Mutating an antibody Fv against a CS domain-containing protein

The target is a CS domain-containing protein from Cladocopium goreaui: MRTEVFVPITDDVQAKDVTVDIRRSHLSVRVKDQLPLEGQLWKDIRADESGWLIDKEANQRCIIVTLIKRDAGRL

The starting Fv, numbered sequentially along each chain: VH: QVQLQQSGAELMKPGASVKISCKATGYNFRSFYIEWVKQRPGHGLEWIGEIIPRSGSTNYNEKFKGKATFTADTSSNTAYMQLSSLTSEDSAVYYCARNSQGGVGGFDYWGQGTSVTVSS VL: DIKMTQSPSSMYASLGERVTITCKASQDIYNFLSWFQQKPGKSPKTLIYRSKNLADGVPSRFSGSGSGQDYSLTISSLEYEDMGIYYCLQSINKPYTFGSGTKLEIK

The two are predicted to dock like this:
């Protein structure tokens, strides 16, 4: 199961201005030395299968972070 | 494990069109750029352009506008590049590659390449 | 477009030698530089991203360095499996551009 996180950006923001740190239980998004999103995740995620890109969502440029939830089950 | 599997070699006549496929497995296809690269024998590598599979949004190297067209099918996890109006200059090996970190992290996984030969 | 000037175009080196390959960009690329290895008949393999970060599964004898316009790939002790062609790539500005390649052969 995957979850998408949307961070709106202005038209002048380019991918080079963005740092996304995706970890097992933590996410941060930095834009030009501002930190519009940072925090612990409510579920562990698979960082190696998660990613981000810049695209439009509902006609708004966004950083779109895709988080792949870790299977919490055993057996 | 991330894998990009490309379609097989093509022998084409001048003026024809060819469509190369790049099937992605082992990761979330929608969420990474797919880059397309040309390599002619004895020449280096040229970036053709890219597609975001999530939206179908594309960026083309100006040199290849009108030559290459990218599409992606998220239901089959497959990206496509069509080359039109083929000439001998289009004879090359073509690669797809995944781009990490929002398009600036570099090309981390490559397909095996598709050889296109255009002969008269 | 950013021009990537790669040198040397080819070289011979002995097993165990330290090998250095360079790329110079026509403008500052802020460490958005990758290094690839391509063996005959194979696709490129990523060695280094963001100028100095070693890709997964790449031996530690490979390292990247540089900043601004000047970047280097170093092999600390050459092995037979390192033969091939090496390319750099800038990914700061589109169109992305590659260096012309360095063919590395072992004596």
């Amino acid at each position: 199961m995957r979850t998408e996180v949307f961070v709106p950006i202005t038209d002048d923001v380019q991918a080079k201005d963005v740092t996304v740190d995706i970890r097992r239980s933590h996410l941060s998004v930095r834009v030009k030395d501002q930190l519009p999103l940072e925090g612990q995740l409510w579920k562990d995620i698979r960082a190696d299968e998660s990613g981000w890109l810049i695209d439009k969502e509902a006609n708004q440029r966004c950083i779109i972070v895709t988080l792949i939830k870790r299977d919490a089950g055993r057996l | 494990q991330v894998q990009l599997q490309q379609s097989g070699a093509e022998l084409m006549k001048p003026g024809a069109s060819v469509k190369i496929s790049c099937k992605a497995t082992g990761y979330n296809f929608r969420s990474f750029y797919i880059e397309w690269v040309k390599q002619r024998p004895g020449h280096g590598l040229e970036w053709i352009g890219e597609i975001i599979p999530r939206s179908g949004s594309t960026n083309y190297n100006e040199k290849f506008k009108g030559k290459a067209t990218f599409t992606a099918d998220t239901s089959s996890n497959t990206a496509y590049m069509q080359l039109s109006s083929l000439t001998s200059e289009d004879s090359a090996v073509y690669y797809c590659a995944r781009n990490s970190q929002g398009g600036v992290g570099g090309f981390d996984y490559w397909g095996q390449g598709t050889s296109v030969t255009v002969s008269s | 477009d950013i021009k990537m000037t790669q040198s040397p175009s080819s070289m011979y080196a002995s097993l165990g030698e330290r090998v250095t390959i360079t790329c110079k960009a026509s403008q500052d690329i802020y460490n958005f530089l990758s290094w690839f290895q391509q063996k005959p008949g194979k696709s490129p393999k990523t060695l280094i991203y963001r100028s100095k970060n070693l890709a997964d599964g790449v031996p530690s004898r490979f390292s990247g360095s540089g900043s601004g316009q000047d970047y280097s790939l170093t092999i600390s002790s050459l092995e037979y499996e390192d033969m091939g062609i090496y390319y750099c790539l800038q990914s700061i500005n589109k169109p992305y551009t590659f260096g012309s390649g360095t063919k590395l052969e072992i004596k």

All structures and binding effects described here are computed, not measured.

Problem. Trial 1 combines VH Q101E, G102K and V104D in CDR-H3. Q101 grazes target W52, G102 makes a backbone-to-backbone hydrogen bond with it, and V104 rests on target A15. Is it true that these mutations would leave binding unaffected?

Solution. No, predicted binding drops sharply. No reliable pose emerges, so the new contacts are unknown. Charged side chains may be costly beside this nonpolar patch, but no single mutation can be blamed.

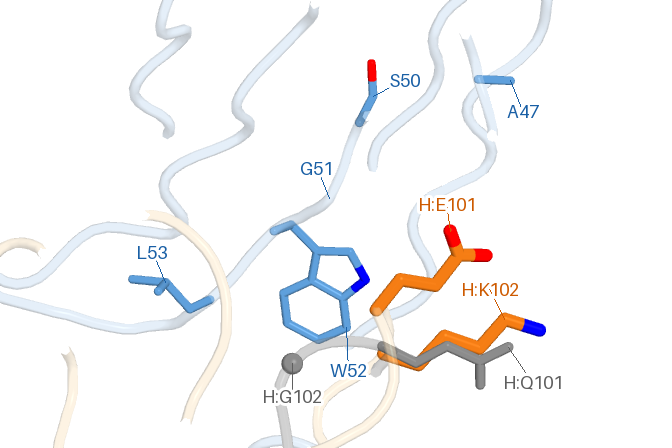
VH G102K and Q101E near target S50, G51 and W52, with old side chains gray, new ones orange and target residues blue. In every panel, a dashed line is a polar contact in that particular model; some don't hold up in repeat predictions, and the text doesn't count them.

Problem. Trial 2 makes VH S31A, I52L and S55N. S31 touches and hydrogen-bonds to target T66, I52 lies against target L53 and D55, and S55 hydrogen-bonds to D55. Does this leave binding intact?

Solution. No, it is predicted to impair binding severely. The model cannot place this variant with confidence. Losing both serine hydroxyls and reshaping the aliphatic side chain could each contribute.

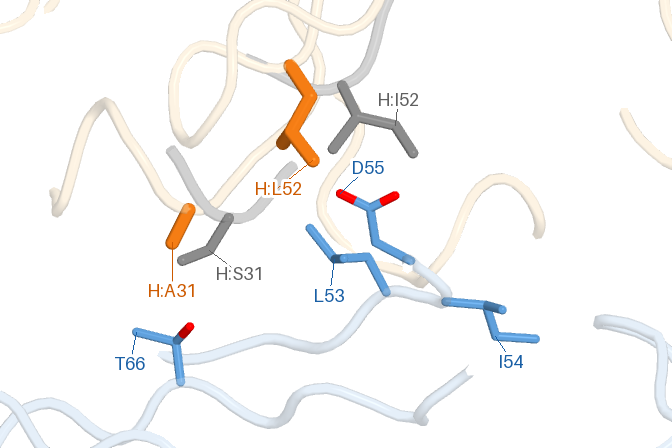
VH I52L and S31A with target L53, I54, D55 and T66.

Problem. Trial 3 makes VH S55A alone, removing the CDR-H2 hydroxyl that bonds to target D55. Describe how the variant binds compared with the current lead.

Solution. It is predicted to bind more weakly. Its pose is uncertain, but alanine cannot donate a side-chain hydrogen bond, so the serine's bond to the carboxylate probably matters.

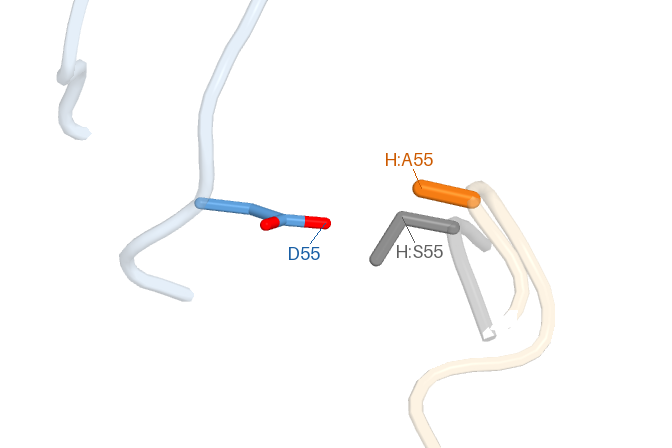
VH S55A beside target D55.

Problem. Trial 4 makes VH N28F in CDR-H1, where the asparagine leans on target I68. Tag its predicted binding as better, worse or a tie.

Solution. Better, and it becomes the current lead. F28 lies against target R2, while VH R54 gives up a salt bridge to target E4 and picks up contact with target L53. An aromatic ring offers a broad face to arginine's long side chain, which may explain the gain.

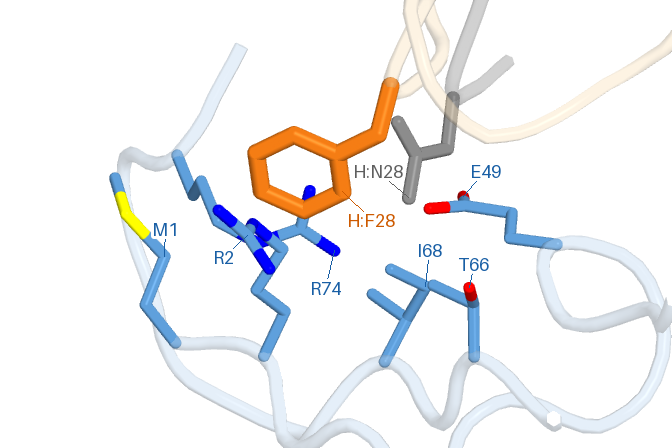
VH N28F with target M1, R2 and I68.

Problem. Trial 5 combines VH F28T, VH S100N and VL A55L. F28 contacts target R2, S100 pairs its backbone with that of target W52, and VL A55 has no lasting target contact. I'm deciding whether to order this variant. Does it bind better or worse than the current lead?

Solution. Worse; predicted binding drops. T28 still reaches R2, but N100 only brushes target G51 and W52, and VL L55 stays out of contact. The smaller surface at VH 28 and the lost backbone bond are both plausible causes.

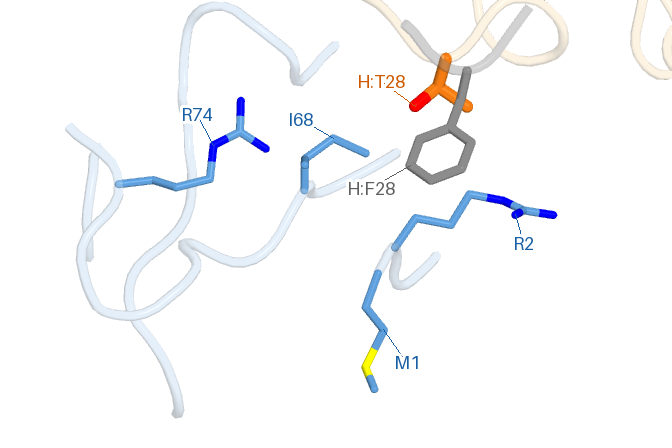
VH F28T with target M1, R2 and I68.

Problem. Trial 6 makes VH F28V and G102L, replacing the ring on target R2 and the glycine bonded to the backbone of target W52. Is it true that binding would be unaffected?

Solution. No, it is expected to drop. V28 touches target R2 and I68, and L102 presses on W52 without the backbone bond. VH Y33 and Q101 gain contacts, but VH R54 leaves target L53 and VH V104 leaves target A15. Leucine may crowd the loop, although the missing ring could also be responsible.

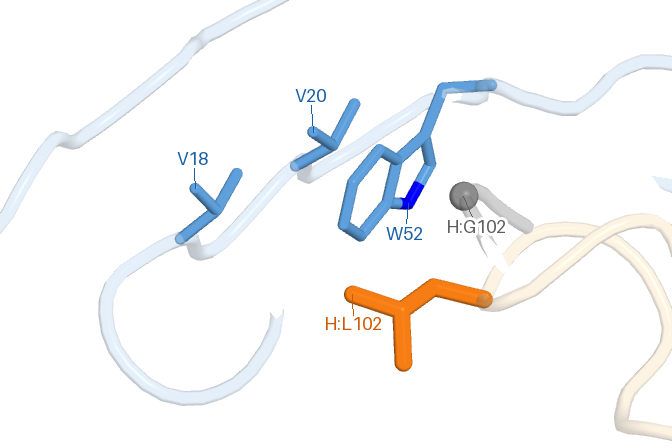
VH G102L near target V18, V20 and W52, with the old binder laid onto the new pose.

Problem. Trial 7 makes VH R30S and S100K. In the current lead, R30 forms a salt bridge with target E4 but sits close to the positive target R2, and S100 bonds to the backbone of target W52. Does this leave binding intact?

Solution. Yes, and predicted binding improves, so both mutations are carried forward. S30 and VH S31 now hydrogen-bond to R2, and K100 keeps the backbone bond. VH F32 reaches target T66 and VH Y33 bonds to the backbone of target I54, though VH R54 slips off target L53. Exchanging repulsion for a hydrogen bond probably helps, but the two mutations are not tested separately.

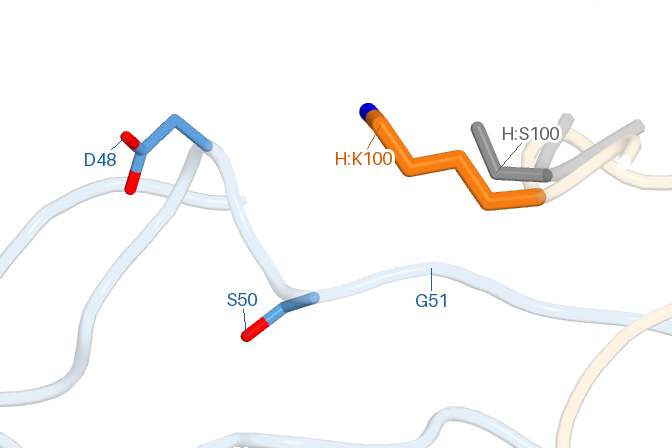
VH S100K with target D48, S50 and G51.

Problem. Trial 8 combines VH I34M, Q101N and F107M. Q101 skims target W52, while I34 and F107 make no persistent target contact. Describe how this variant binds compared with the current lead.

Solution. It is predicted to bind more tightly and becomes the current lead. N101 settles against W52, VH R54 regains target L53, and VH V104 reaches target K16. The shorter amide may fit better. Neither methionine engages the target, so the contacts cannot explain any part they play.

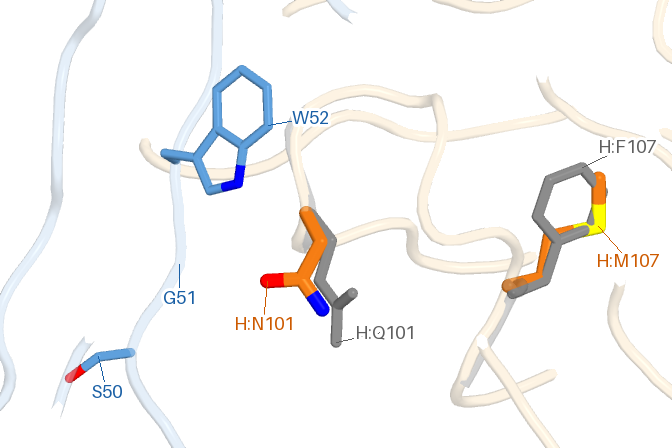
VH Q101N and F107M with target S50, G51 and W52.

Problem. Trial 9 makes VH F32L, Y33H and R54F. F32 covers target S50, G51 and T66. Y33 touches target L53 and bonds to the I54 backbone. R54 forms salt bridges with target D55 and E57, bonds to the K56 backbone, and rests on L53 and I64. Tag the predicted binding as better, worse or a tie.

Solution. Worse, by a wide margin. There is no trustworthy pose to inspect. Phenylalanine cannot pair with the acids, and the other mutations shrink contacting side chains, so several losses may add up.

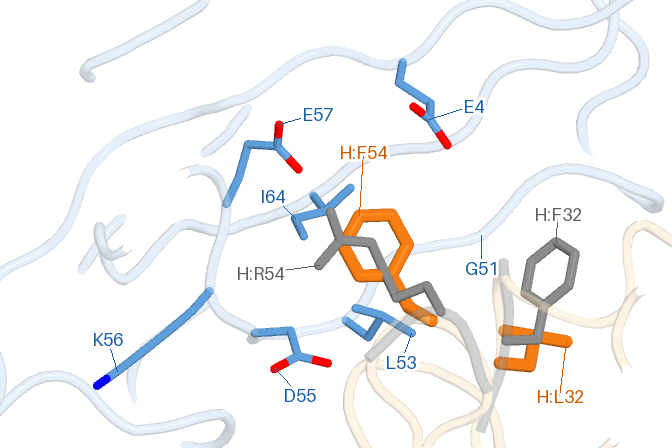
VH R54F and F32L with target G51, L53, D55 and E57.

Problem. Trial 10 makes VH S31Q and F32Y. S31 hydrogen-bonds to target R2 and touches T66, while F32 sits over target S50, G51 and T66. If I order this variant, should I expect better or worse binding than the current lead?

Solution. Much worse, by prediction. Q31 bonds to target E4 and T66, Y32 bonds to the target E49 backbone, and VH R98 forms a salt bridge with E49. However, the ring's former packing disappears, as do the VH S30 bond to R2 and the VH V104 contact with target K16. The new polar contacts apparently cannot make up for a disturbed fit.

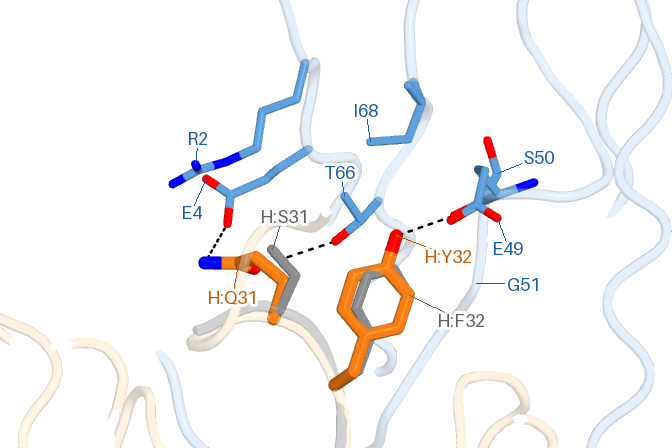
VH F32Y and S31Q with target R2, E4, E49 and T66.

Problem. Trial 11 makes VH S31Y and Y33F. S31 contacts target R2 and T66, and Y33 touches target L53 and bonds to the I54 backbone. Is it true that binding would be unaffected?

Solution. No, computed binding falls steeply. Y31 keeps the serine's partners and adds target E4. F33 stays on L53 but, lacking a hydroxyl, loses the I54 bond. VH S30 lets go of R2, and VH R54 of L53. Either the added bulk or the missing hydroxyl could be at fault.

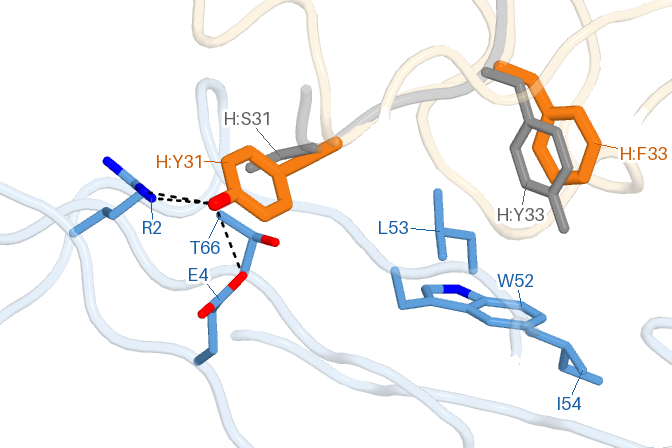
VH S31Y and Y33F with target R2, L53, I54 and T66.

Problem. Trial 12 makes VH F28T alone. In the current lead, the ring spans target M1, R2 and I68. Does this leave binding intact?

Solution. No, it greatly impairs predicted binding. T28 retains only R2. VH K100 gains a bond to the target D48 backbone, but VH S30 loses R2 and VH V104 loses target K16. Threonine seems too small to cover this patch, in keeping with phenylalanine's earlier advantage over asparagine.

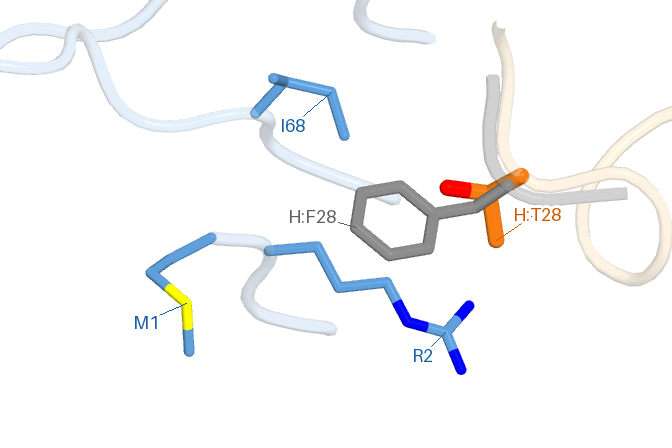
VH F28T beside target M1, R2 and I68.

Problem. Trial 13 makes VH K100Y. The lysine hydrogen-bonds to the backbone of target S50 and pairs its own backbone with that of target W52. Describe how the variant binds compared with the current lead.

Solution. It is modelled to bind far more weakly. Y100 loses those bonds and only grazes target G51 and W52. VH N101 gains a bond to W52, but VH S30, R54 and V104 all shed contacts. The rigid ring probably pushes the loop off the target strand. Since asparagine also lacks the backbone bond that serine and lysine keep, size alone is unlikely to be the explanation.

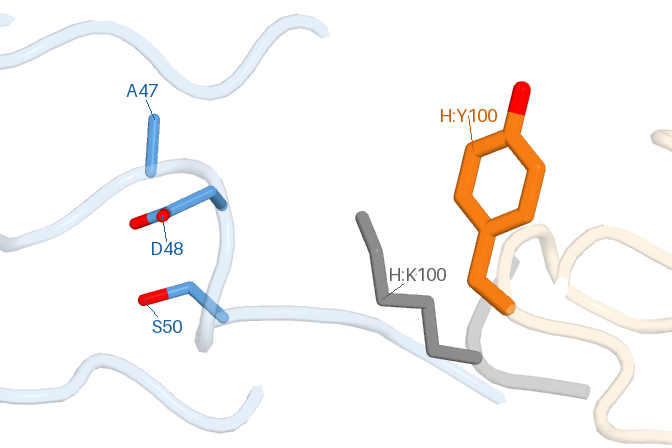
VH K100Y with target A47, D48 and S50.

Problem. Trial 14 combines VH F32A, VH R54Q and VL N93R. F32 lies on target S50, G51 and T66, R54 pairs with target D55 and E57, and VL N93 hydrogen-bonds to target K16. Tag the predicted binding as better, worse or a tie.

Solution. Far worse. The model finds no dependable pose. Removing a ring, neutralizing the acids' partner and placing arginine near a lysine are all potentially costly, and their effects cannot be separated.

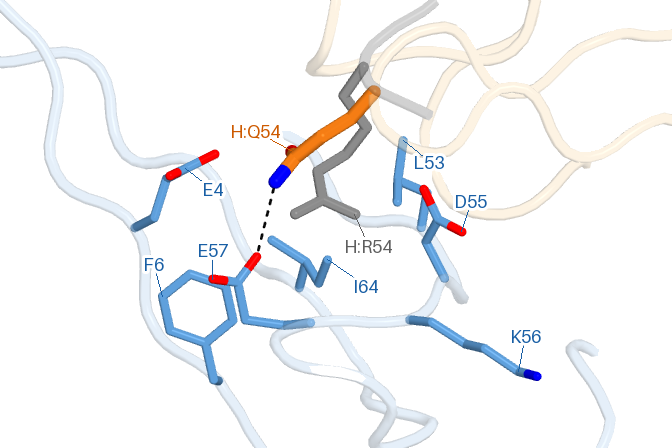
VH R54Q with target L53, D55, K56 and E57.

Problem. Trial 15 makes VH R54H alone. The arginine pairs with target D55 and E57, bonds to the K56 backbone, and lies along L53 and I64. Would an order for this variant buy better or worse binding than the current lead?

Solution. Worse; predicted binding drops heavily. H54 hydrogen-bonds to D55 and E57, but the salt bridges, backbone bond and packing are gone. VH S30, K100 and V104 lose contacts too. Shorter and mostly neutral, histidine seems unable to supply arginine's charge and reach.

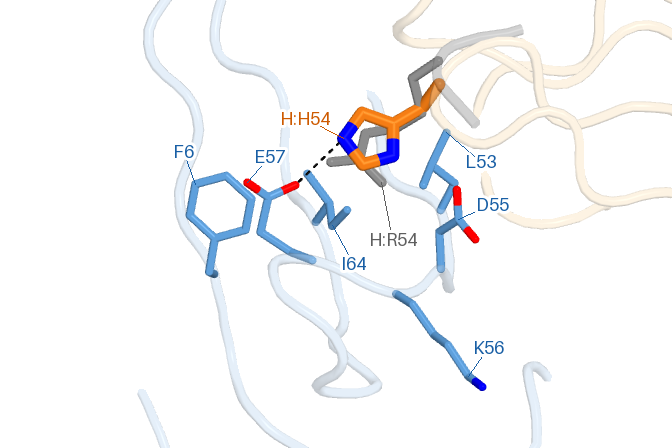
VH R54H with target L53, D55, K56, E57 and I64.

The best design overall comes from trial 8 and carries VH N28F, R30S, I34M, S100K, Q101N and F107M. It has a confidently modelled interface and is predicted to bind far better than the starting Fv.

Its sequence is: VH: QVQLQQSGAELMKPGASVKISCKATGYFFSSFYMEWVKQRPGHGLEWIGEIIPRSGSTNYNEKFKGKATFTADTSSNTAYMQLSSLTSEDSAVYYCARNKNGGVGGMDYWGQGTSVTVSS VL: DIKMTQSPSSMYASLGERVTITCKASQDIYNFLSWFQQKPGKSPKTLIYRSKNLADGVPSRFSGSGSGQDYSLTISSLEYEDMGIYYCLQSINKPYTFGSGTKLEIK

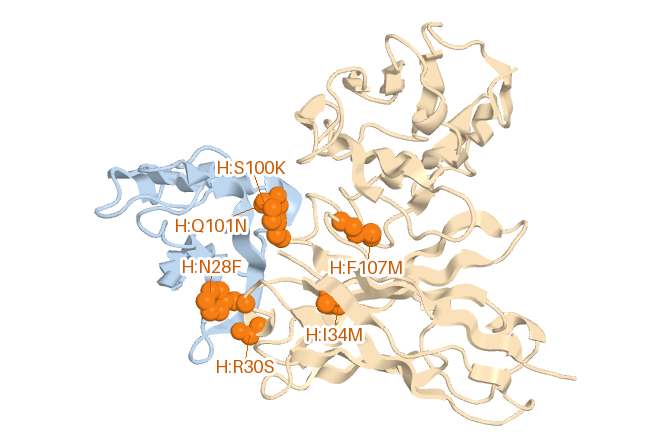
The final complex, with the target pale blue, the binder pale orange and side chains that differ from the start as orange spheres.

For this target, the predictions favor phenylalanine at VH 28 over target M1, R2 and I68, arginine at VH 54 between target D55 and E57, and serine at VH 55 bonding to D55. They also favor lysine over tyrosine at VH 100, where the binder meets the backbone of target S50 and W52. Single mutations support each of these choices.

Combined mutations give less certain support to small polar serines at VH 30 and 31 beside target R2, phenylalanine at VH 32, tyrosine at VH 33 and isoleucine at VH 52. The same holds for VH N101, G102 and V104 around target W52 and A15, and for neutral VL N93 at target K16, which VL F32 and I92 also touch.

The predictions argue against shrinking VH 28, removing the charge at VH 54, adding bulk at VH 31 or 102, and placing positive charges beside target R2 or K16. Above all, they favor keeping the CDR-H3 backbone paired with target W52 and preserving the existing fit, since extra polar contacts repeatedly fail to compensate for its loss.